The target was a peptidoglycan-binding domain-containing protein from Streptomyces.

Target sequence: MARSESVYDLVAMNLGLDTYEAGNVQQWLMRYWRYAGPLNGVLGPDSWMAFQGCLKARWSYTGAINGEVRSDTVSALQRMLAARRGYTGPIDGVPGTATQAAFKRFASGDGPTAADC

Starting nanobody (VHH), numbered sequentially along the chain: QVQLVETGGGLVQAGGSLRLSCAASGNISSMKVLGWFRQAPGKQRELVAAILNDGSTNYADSVKGRFTISRDNTKGSVYLQMNSLKPEDTAVYYCAASTTYVFLPESSYWGRGTQVTVSS

Co-folded model of the target and the binder:
Amino acid sequence: MARSESVYDLVAMNLGLDTYEAGNVQQWLMRYWRYAGPLNGVLGPDSWMAFQGCLKARWSYTGAINGEVRSDTVSALQRMLAARRGYTGPIDGVPGTATQAAFKRFASGDGPTAADC
Amino acid sequence: QVQLVETGGGLVQAGGSLRLSCAASGNISSMKVLGWFRQAPGKQRELVAAILNDGSTNYADSVKGRFTISRDNTKGSVYLQMNSLKPEDTAVYYCAASTTYVFLPESSYWGRGTQVTVSS
């Protein structure tokens, strides 16, 4: 039986990260947060579930570990980025331009570290 | 339930411009992000541009400075202005909307697509 390769399975928005930056995040999630999916530079539901685990452990995320990037996931991400990567915008649960810029700083250069979560 | 219909595609010479429109049936004000994707033959579908509910935007590097996403909340419409078109921009372009801040299969609605062909 041929597997379904719907075009809809290939796309998840990385909150502004390019494929290299998203790959760095996935490697970090694999190393520290039990991510077991592909290192493909696309932050899919499994990547976001692992990330939600980190945000729940240290950044006061109280929502479900479900891979859905709603306002509560974004607020926790913003708290981390404010503490760790110079995010100066509001903790408003909306991943606007400033949030995406800080997320790119998190994902680029030497990448995420064990201390970030 | 939201339905999305793209218009404005067609054949254009390199260096030219097109404006794609996406009409939404129903209220898209509850959507967290709206966007345009494209798929060229033999390639994976890729994000071209996204606009969040606060008006902030994101663009693929290959189109920055040439393409502009916008929305009209009163009409429930999303637009993609494409300038300085290149043959590499040839693809089917899809309008998309998501109930979360990322485009996942279970949270997203898609149009049927409109063909854009850029001749050299």

All structures and all gains or losses in binding described here were computed, and none was checked by experiment.

## Variant 1: L52→F

For L52→F in the binder's CDR2, the model expected binding to fall. The leucine had rested against target P95, in a loop. With phenylalanine, the binder could not be placed reliably, so there were no new contacts to compare. Aromatic rings often stack well on proline, but this one may have been too wide or rigid for the space. The starting design remained the template, the best design so far and the one on which the next swap was made.

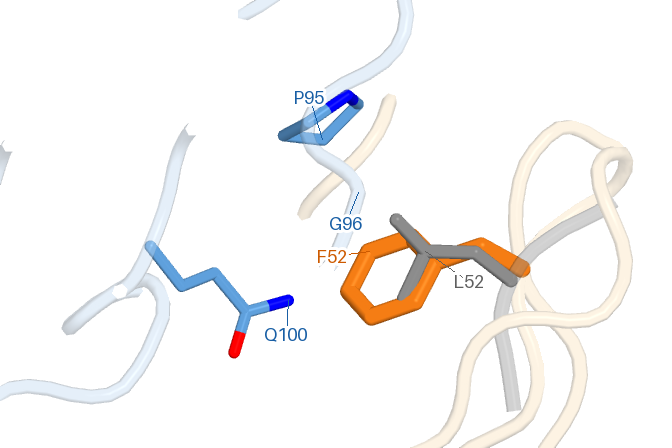
L52→F near target P95, G96 and Q100, with the old side chain in gray, the new one in orange and target residues in blue. These views use one predicted model apiece and draw its polar contacts as dashes; only those that persist from model to model count as bonds in the text.

## Variant 2: T100→Y

With T100→Y in CDR3, the binder's predicted hold on the target loosened. The threonine had lain against target R70, and the tyrosine variant had no dependable pose. Next door, binder Y101 made a backbone-to-backbone hydrogen bond with target V69. Such pairing needs the chains to come close, and a bulky ring beside it could have got in the way. The swap was dropped.

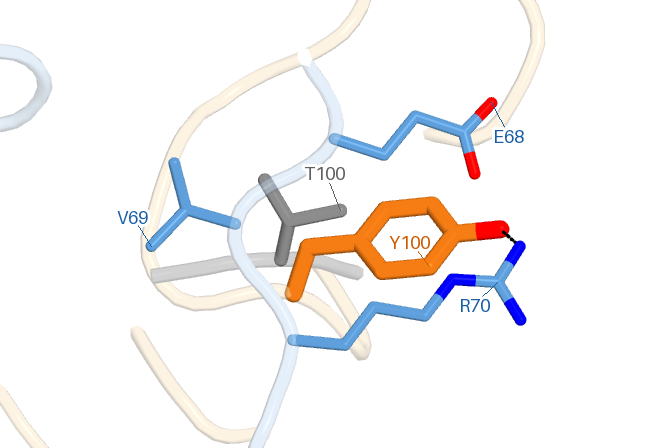
T100→Y beside target E68, V69 and R70.

## Variant 3: F103→Y

The predicted effect of F103→Y in CDR3 was that binding got neither stronger nor weaker. Phenylalanine had only grazed target V11, A12 and M13, and tyrosine likewise brushed A12 and M13. The added hydroxyl found no steady partner, as might be expected for a side chain so loosely engaged. The template stayed the same.

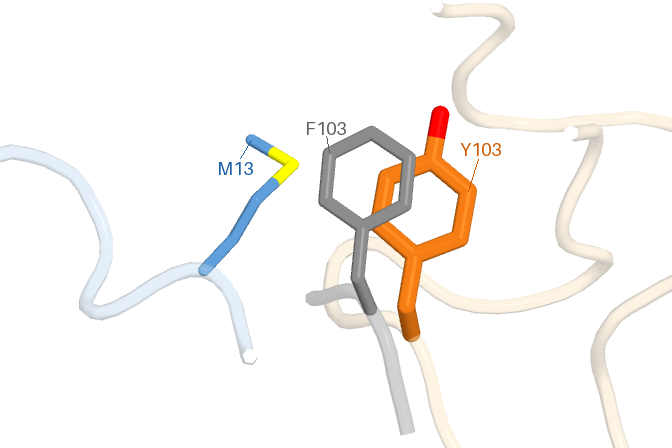
F103→Y next to target M13.

## Variant 4: F103→G

Once F103→G was made, the binder was predicted to grip the target about as tightly as the template did. The ring's light contact with target V11, A12 and M13 gave way to a faint touch on target V7, and the pose shifted. Binder V102 gained a backbone-to-backbone hydrogen bond with target V69, while binder V33 lost contact with target M13. Either the ring had contributed little or the rearrangement made up for its loss. Glycine was not kept.

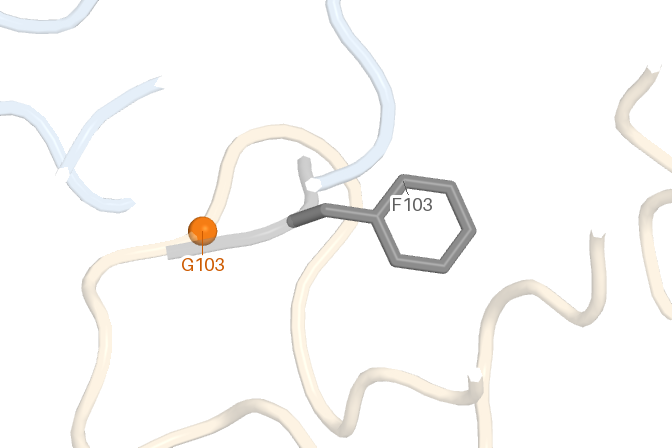
F103→G, with the old binder laid onto the new pose and no target residue close enough to be drawn.

## Variant 5: T99→S, F103→L and S107→K

For the CDR3 swaps T99→S, F103→L and S107→K together, the model expected binding to hold steady. Binder position 99 went from skimming target R70 to forming a backbone hydrogen bond with it. The leucine at 103 settled against target M13, which phenylalanine had only brushed. The lysine at 107 formed a salt bridge with target E68, where serine had had no lasting contact.

On the other side of the balance, binder Y101 lost its packing against target V69. That loss may have offset the gains, and an exposed salt bridge is often worth little because water competes for both charges. The individual effects could not be separated, and none of the swaps was carried forward.

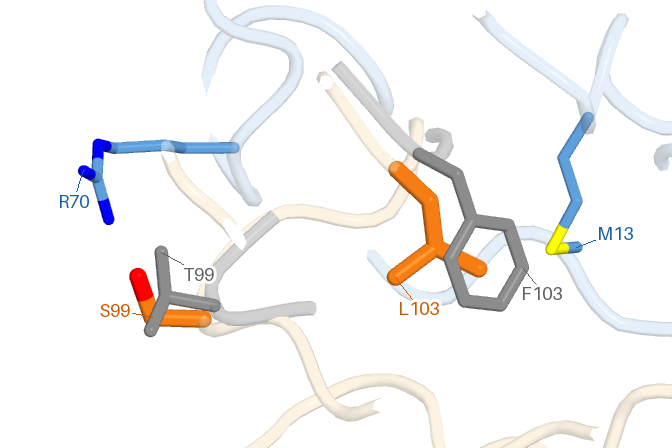
F103→L and T99→S with target M13 and R70.

## Variant 6: F103→R

With F103→R, the modelled hold on the target weakened. Phenylalanine's slight contact with target V11, A12 and M13 was replaced by an uncertain binding pose. Tyrosine and glycine had both been tolerated here, as had leucine in combination, so losing the ring was an unlikely cause. More plausibly, a charged group sat poorly beside this nonpolar stretch of the target. The template kept F103.

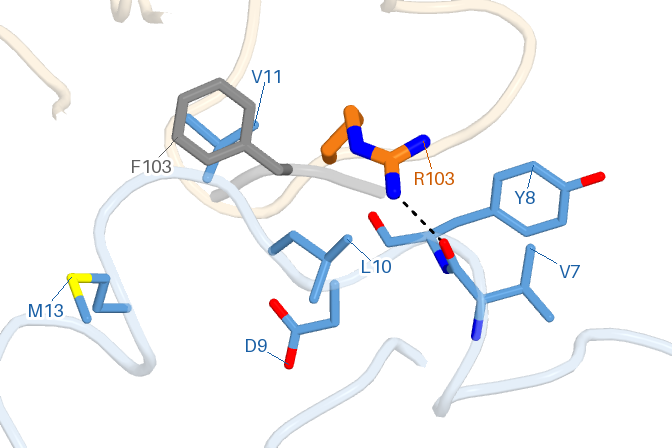
F103→R near target V7, Y8, D9, L10, V11 and M13.

## Variant 7: S56→G

The predicted effect of S56→G in CDR2 was weaker binding. Serine had sat against target G96, and without it the model found no convincing placement for the binder. A glycine on the target leaves the backbone exposed, so a small side chain can fit closely against it. The swap may have removed that fit, made CDR2 more flexible, or both. It was discarded.

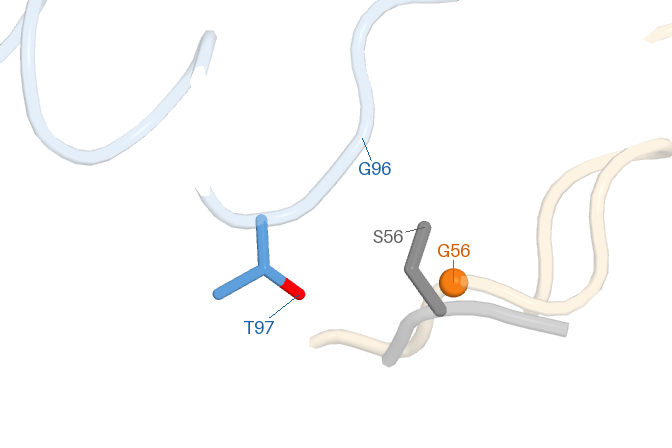
S56→G beside target G96 and T97.

## Variant 8: L52→W

Once L52→W was made, the binder was expected to grip the target more loosely than the template did. As with phenylalanine, the leucine's contact with target P95 gave way to a pose that could not be trusted. That both aromatics fared worse suggested that this part of CDR2 had room for an aliphatic side chain but not for a large, flat ring. Leucine stayed.

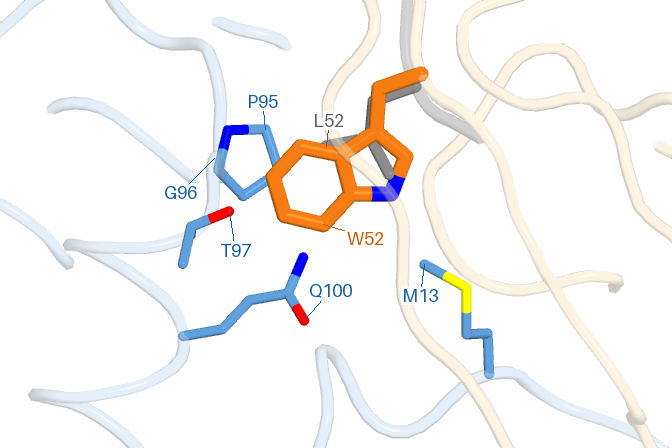
L52→W, with the variant laid onto the earlier design's pose, near target M13, P95, G96, T97 and Q100.

## Variant 9: F103→E

For F103→E, the model expected binding to drop. The light contact with target V11, A12 and M13 could not be compared with anything new, because the binder's position was again unresolved. Since arginine had also done worse, the trouble was probably charge of either sign: a charged group pays to shed water, and nonpolar neighbours offer little in return. The starting design was still the template.

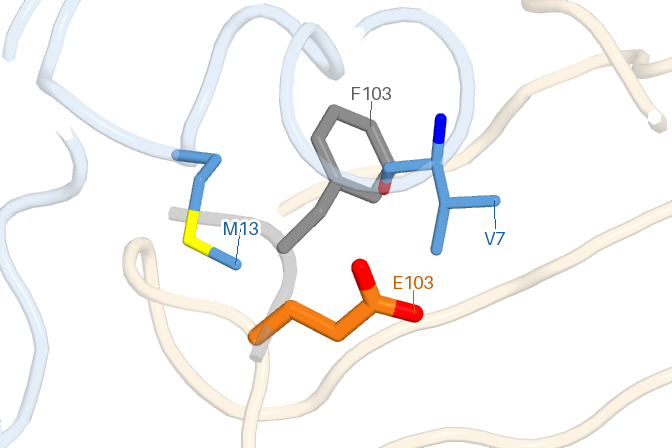
F103→E near target V7 and M13.

## Variant 10: V102→N

With V102→N in CDR3, the binder's predicted hold tightened greatly. Valine had made nonpolar contact with target M13 and V69. Asparagine still lay against V69 and also hydrogen-bonded to the backbone of target G67 and V69. Neither it nor binder V33 kept its contact with target M13.

A short amide can both donate and accept hydrogen bonds, which suits the exposed backbone of a loop. Those directional bonds probably anchored CDR3 and outweighed the lost packing. This variant became the template.

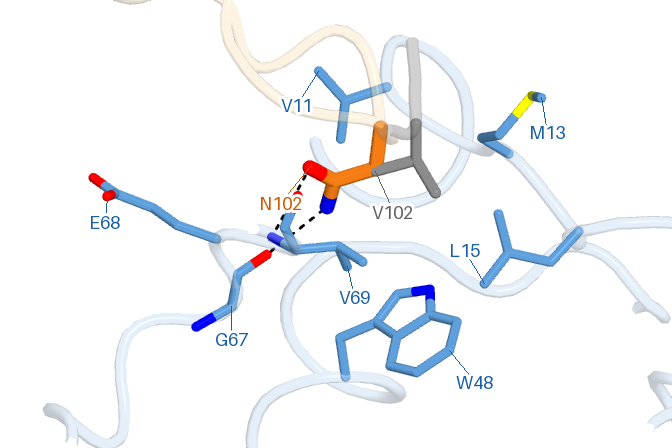
V102→N among target M13, W48, G67, E68 and V69.

## Variant 11: N102→L, F103→H and L104→I

Combining N102→L, F103→H and L104→I was predicted to make binding much weaker. In the template, binder N102 had bonded to the backbone of target G67 and V69, F103 had rested on target M13, and L104 had lain against target P45 and E68. The variant yielded no reliable pose. Leucine's side chain cannot make the amide's hydrogen bonds, which made it a natural suspect, but with three neighbouring CDR3 residues changed at once, no single swap could be blamed. All were dropped.

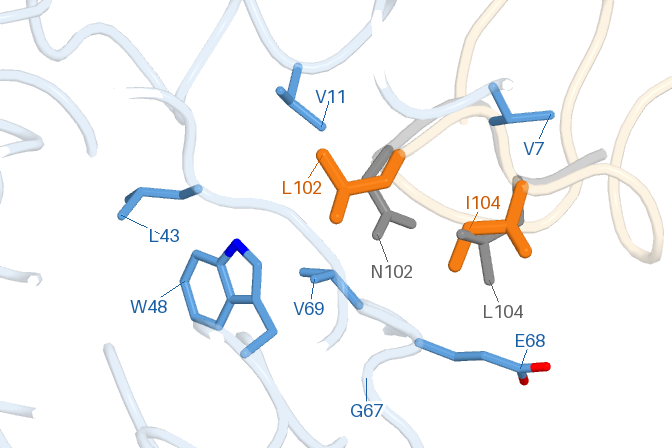
N102→L and L104→I near target V11, L43, W48, G67, E68 and V69.

## Variant 12: L104→N

Once L104→N was made, the binder was predicted to grip the target more tightly than the template did. Leucine had touched target P45 and E68. Asparagine gave up P45, stayed against E68 and added a hydrogen bond to the backbone of target G67.

Elsewhere, binder T100 came against target E68, binder S107 formed a hydrogen bond with target R70, and the binder's framework residue R45 met target L10. A second amide on the same target loop seemed to seat CDR3 more fully. The new template carried both N102 and N104.

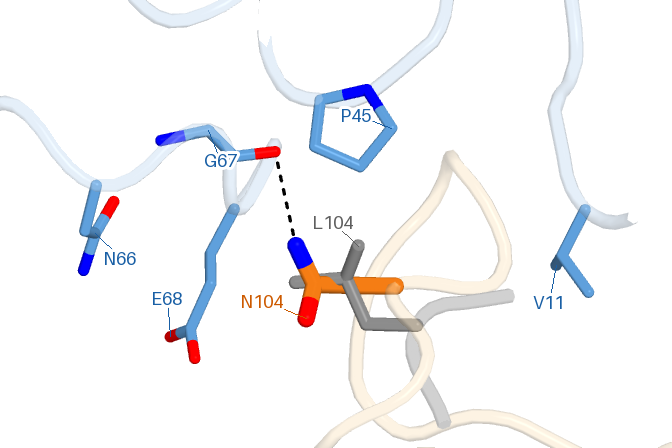
L104→N beside target P45, N66, G67 and E68.

## Variant 13: N102→M

For N102→M, the model expected binding to fall sharply. Methionine reached a broad patch of the target, made up of A12, G44, P45, W48 and V69, but lost asparagine's hydrogen bonds to the backbone of G67 and V69. Binder T99 also lost a backbone hydrogen bond with target R70, binder T100 left target E68, and binder R45 left target L10.

Touching more surface evidently did not replace the polar anchor, and the longer side chain may have disturbed the seating of CDR3. The template kept N102.

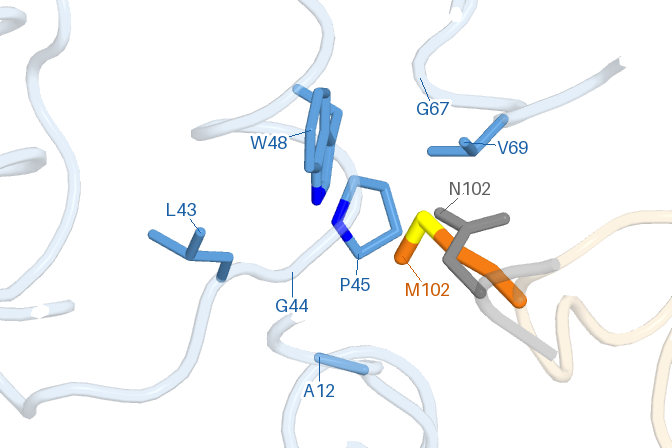
N102→M among target A12, G44, P45, W48, G67 and V69.

## Variant 14: L52→I, S56→T and E106→D

With L52→I and S56→T in CDR2 and E106→D in CDR3, the computed hold on the target tightened. In the template, binder L52 had touched target M13 and P95, whereas isoleucine kept only P95. Binder S56 had by then only skimmed target G96, T97 and Q100, and threonine made firm contact with G96. Binder E106 had grazed target E68, while the shorter aspartate had no steady target contact. Binder R45 lost target L10.

The β-branched residues may have fitted CDR2 more snugly against target P95 and G96, and the shorter acid may have eased repulsion from target E68. Since none was tested alone, the gain belonged to the set, which became the template.

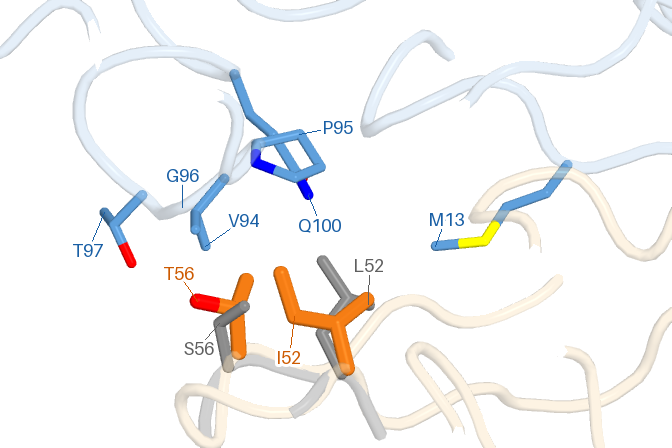
L52→I and S56→T near target M13, V94, P95, G96, T97 and Q100.

## Variant 15: N102→L

The expected effect of N102→L on its own was that binding got weaker. Leucine lay against target W48 and V69, but the hydrogen bonds to the backbone of target G67 and V69 disappeared. Binder T100 lost target E68, binder F103 lost target M13, and framework F37 moved from target V11 to L10.

Leucine is close to asparagine in size and shape, so this was good evidence that the amide's chemistry mattered. Valine and methionine had pointed the same way. The swap was not kept.

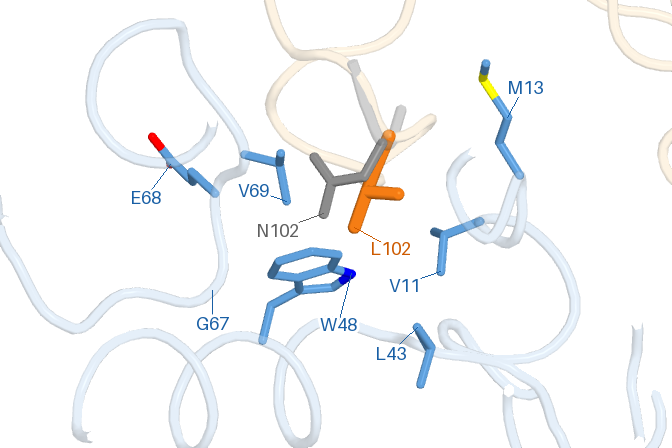
N102→L among target M13, W48, G67, E68 and V69.

## Variant 16: T56→D

Once T56→D was made, the binder was expected to grip the target far more loosely than the template did. Threonine had rested on target G96. Aspartate kept that contact, added target T97, and hydrogen-bonded to both T97's backbone and its side chain.

These contacts looked favorable and did not explain the result. One possibility was that partly burying a carboxylate, close to the binder's own D54, cost more than the new bonds returned. Threonine was retained.

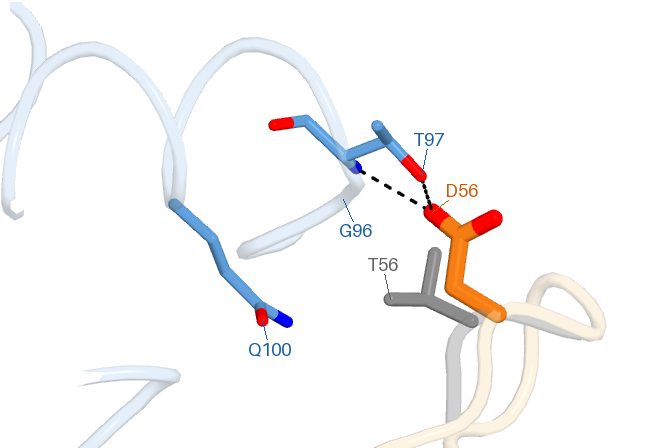
T56→D beside target G96, T97 and Q100.

## The best design and what the predictions favored

The best design was variant 14, carrying L52→I, S56→T, V102→N, L104→N and E106→D. It was predicted to bind far better than the starting nanobody, and its interface was modelled with confidence.

Final sequence: QVQLVETGGGLVQAGGSLRLSCAASGNISSMKVLGWFRQAPGKQRELVAAIINDGTTNYADSVKGRFTISRDNTKGSVYLQMNSLKPEDTAVYYCAASTTYNFNPDSSYWGRGTQVTVSS

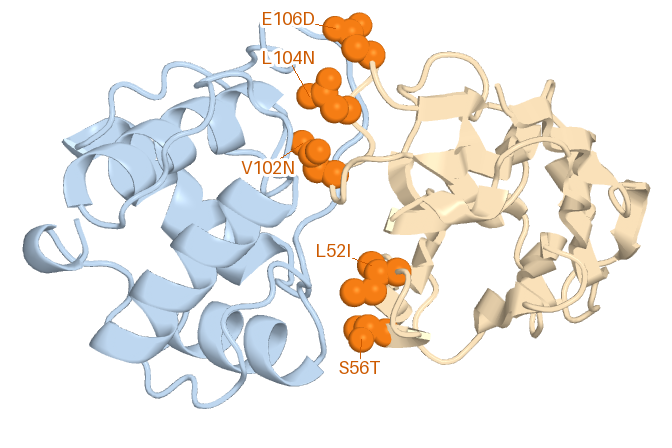
The whole final complex, with the target in pale blue, the binder in pale orange and the side chains that differ from the start as orange spheres.

Above all, the predictions favored short, neutral amides that could bond to the backbone of the target's G67–V69 loop. Asparagine at binder 102 beat valine, leucine and methionine, and at 104 it beat leucine. Around these anchors, binder Y101 paired with the backbone of target V69 and lay against V69, R70, V74 and P95, while binder S107 hydrogen-bonded to target R70. Binder T100 sat against target E68 and R70, at a position where compact threonine did better than tyrosine.

Against target V94 to G96, the predictions favored modest side chains in CDR2: leucine or isoleucine at 52 and serine or threonine at 56. Binder D54 against target V94 and binder N58 bonded to target Q100 completed that edge, though neither was varied. The target's nonpolar L10, V11 and M13 were covered by binder P105, F37, L47, A50 and F103. Of these, only 103 was varied, and on the starting design it tolerated uncharged residues of very different sizes.

The swaps to avoid, by these predictions, were aromatics at binder 52, tyrosine at 100, glycine or aspartate at 56, either charge at 103, and any trade of the amide at 102 for hydrophobic bulk.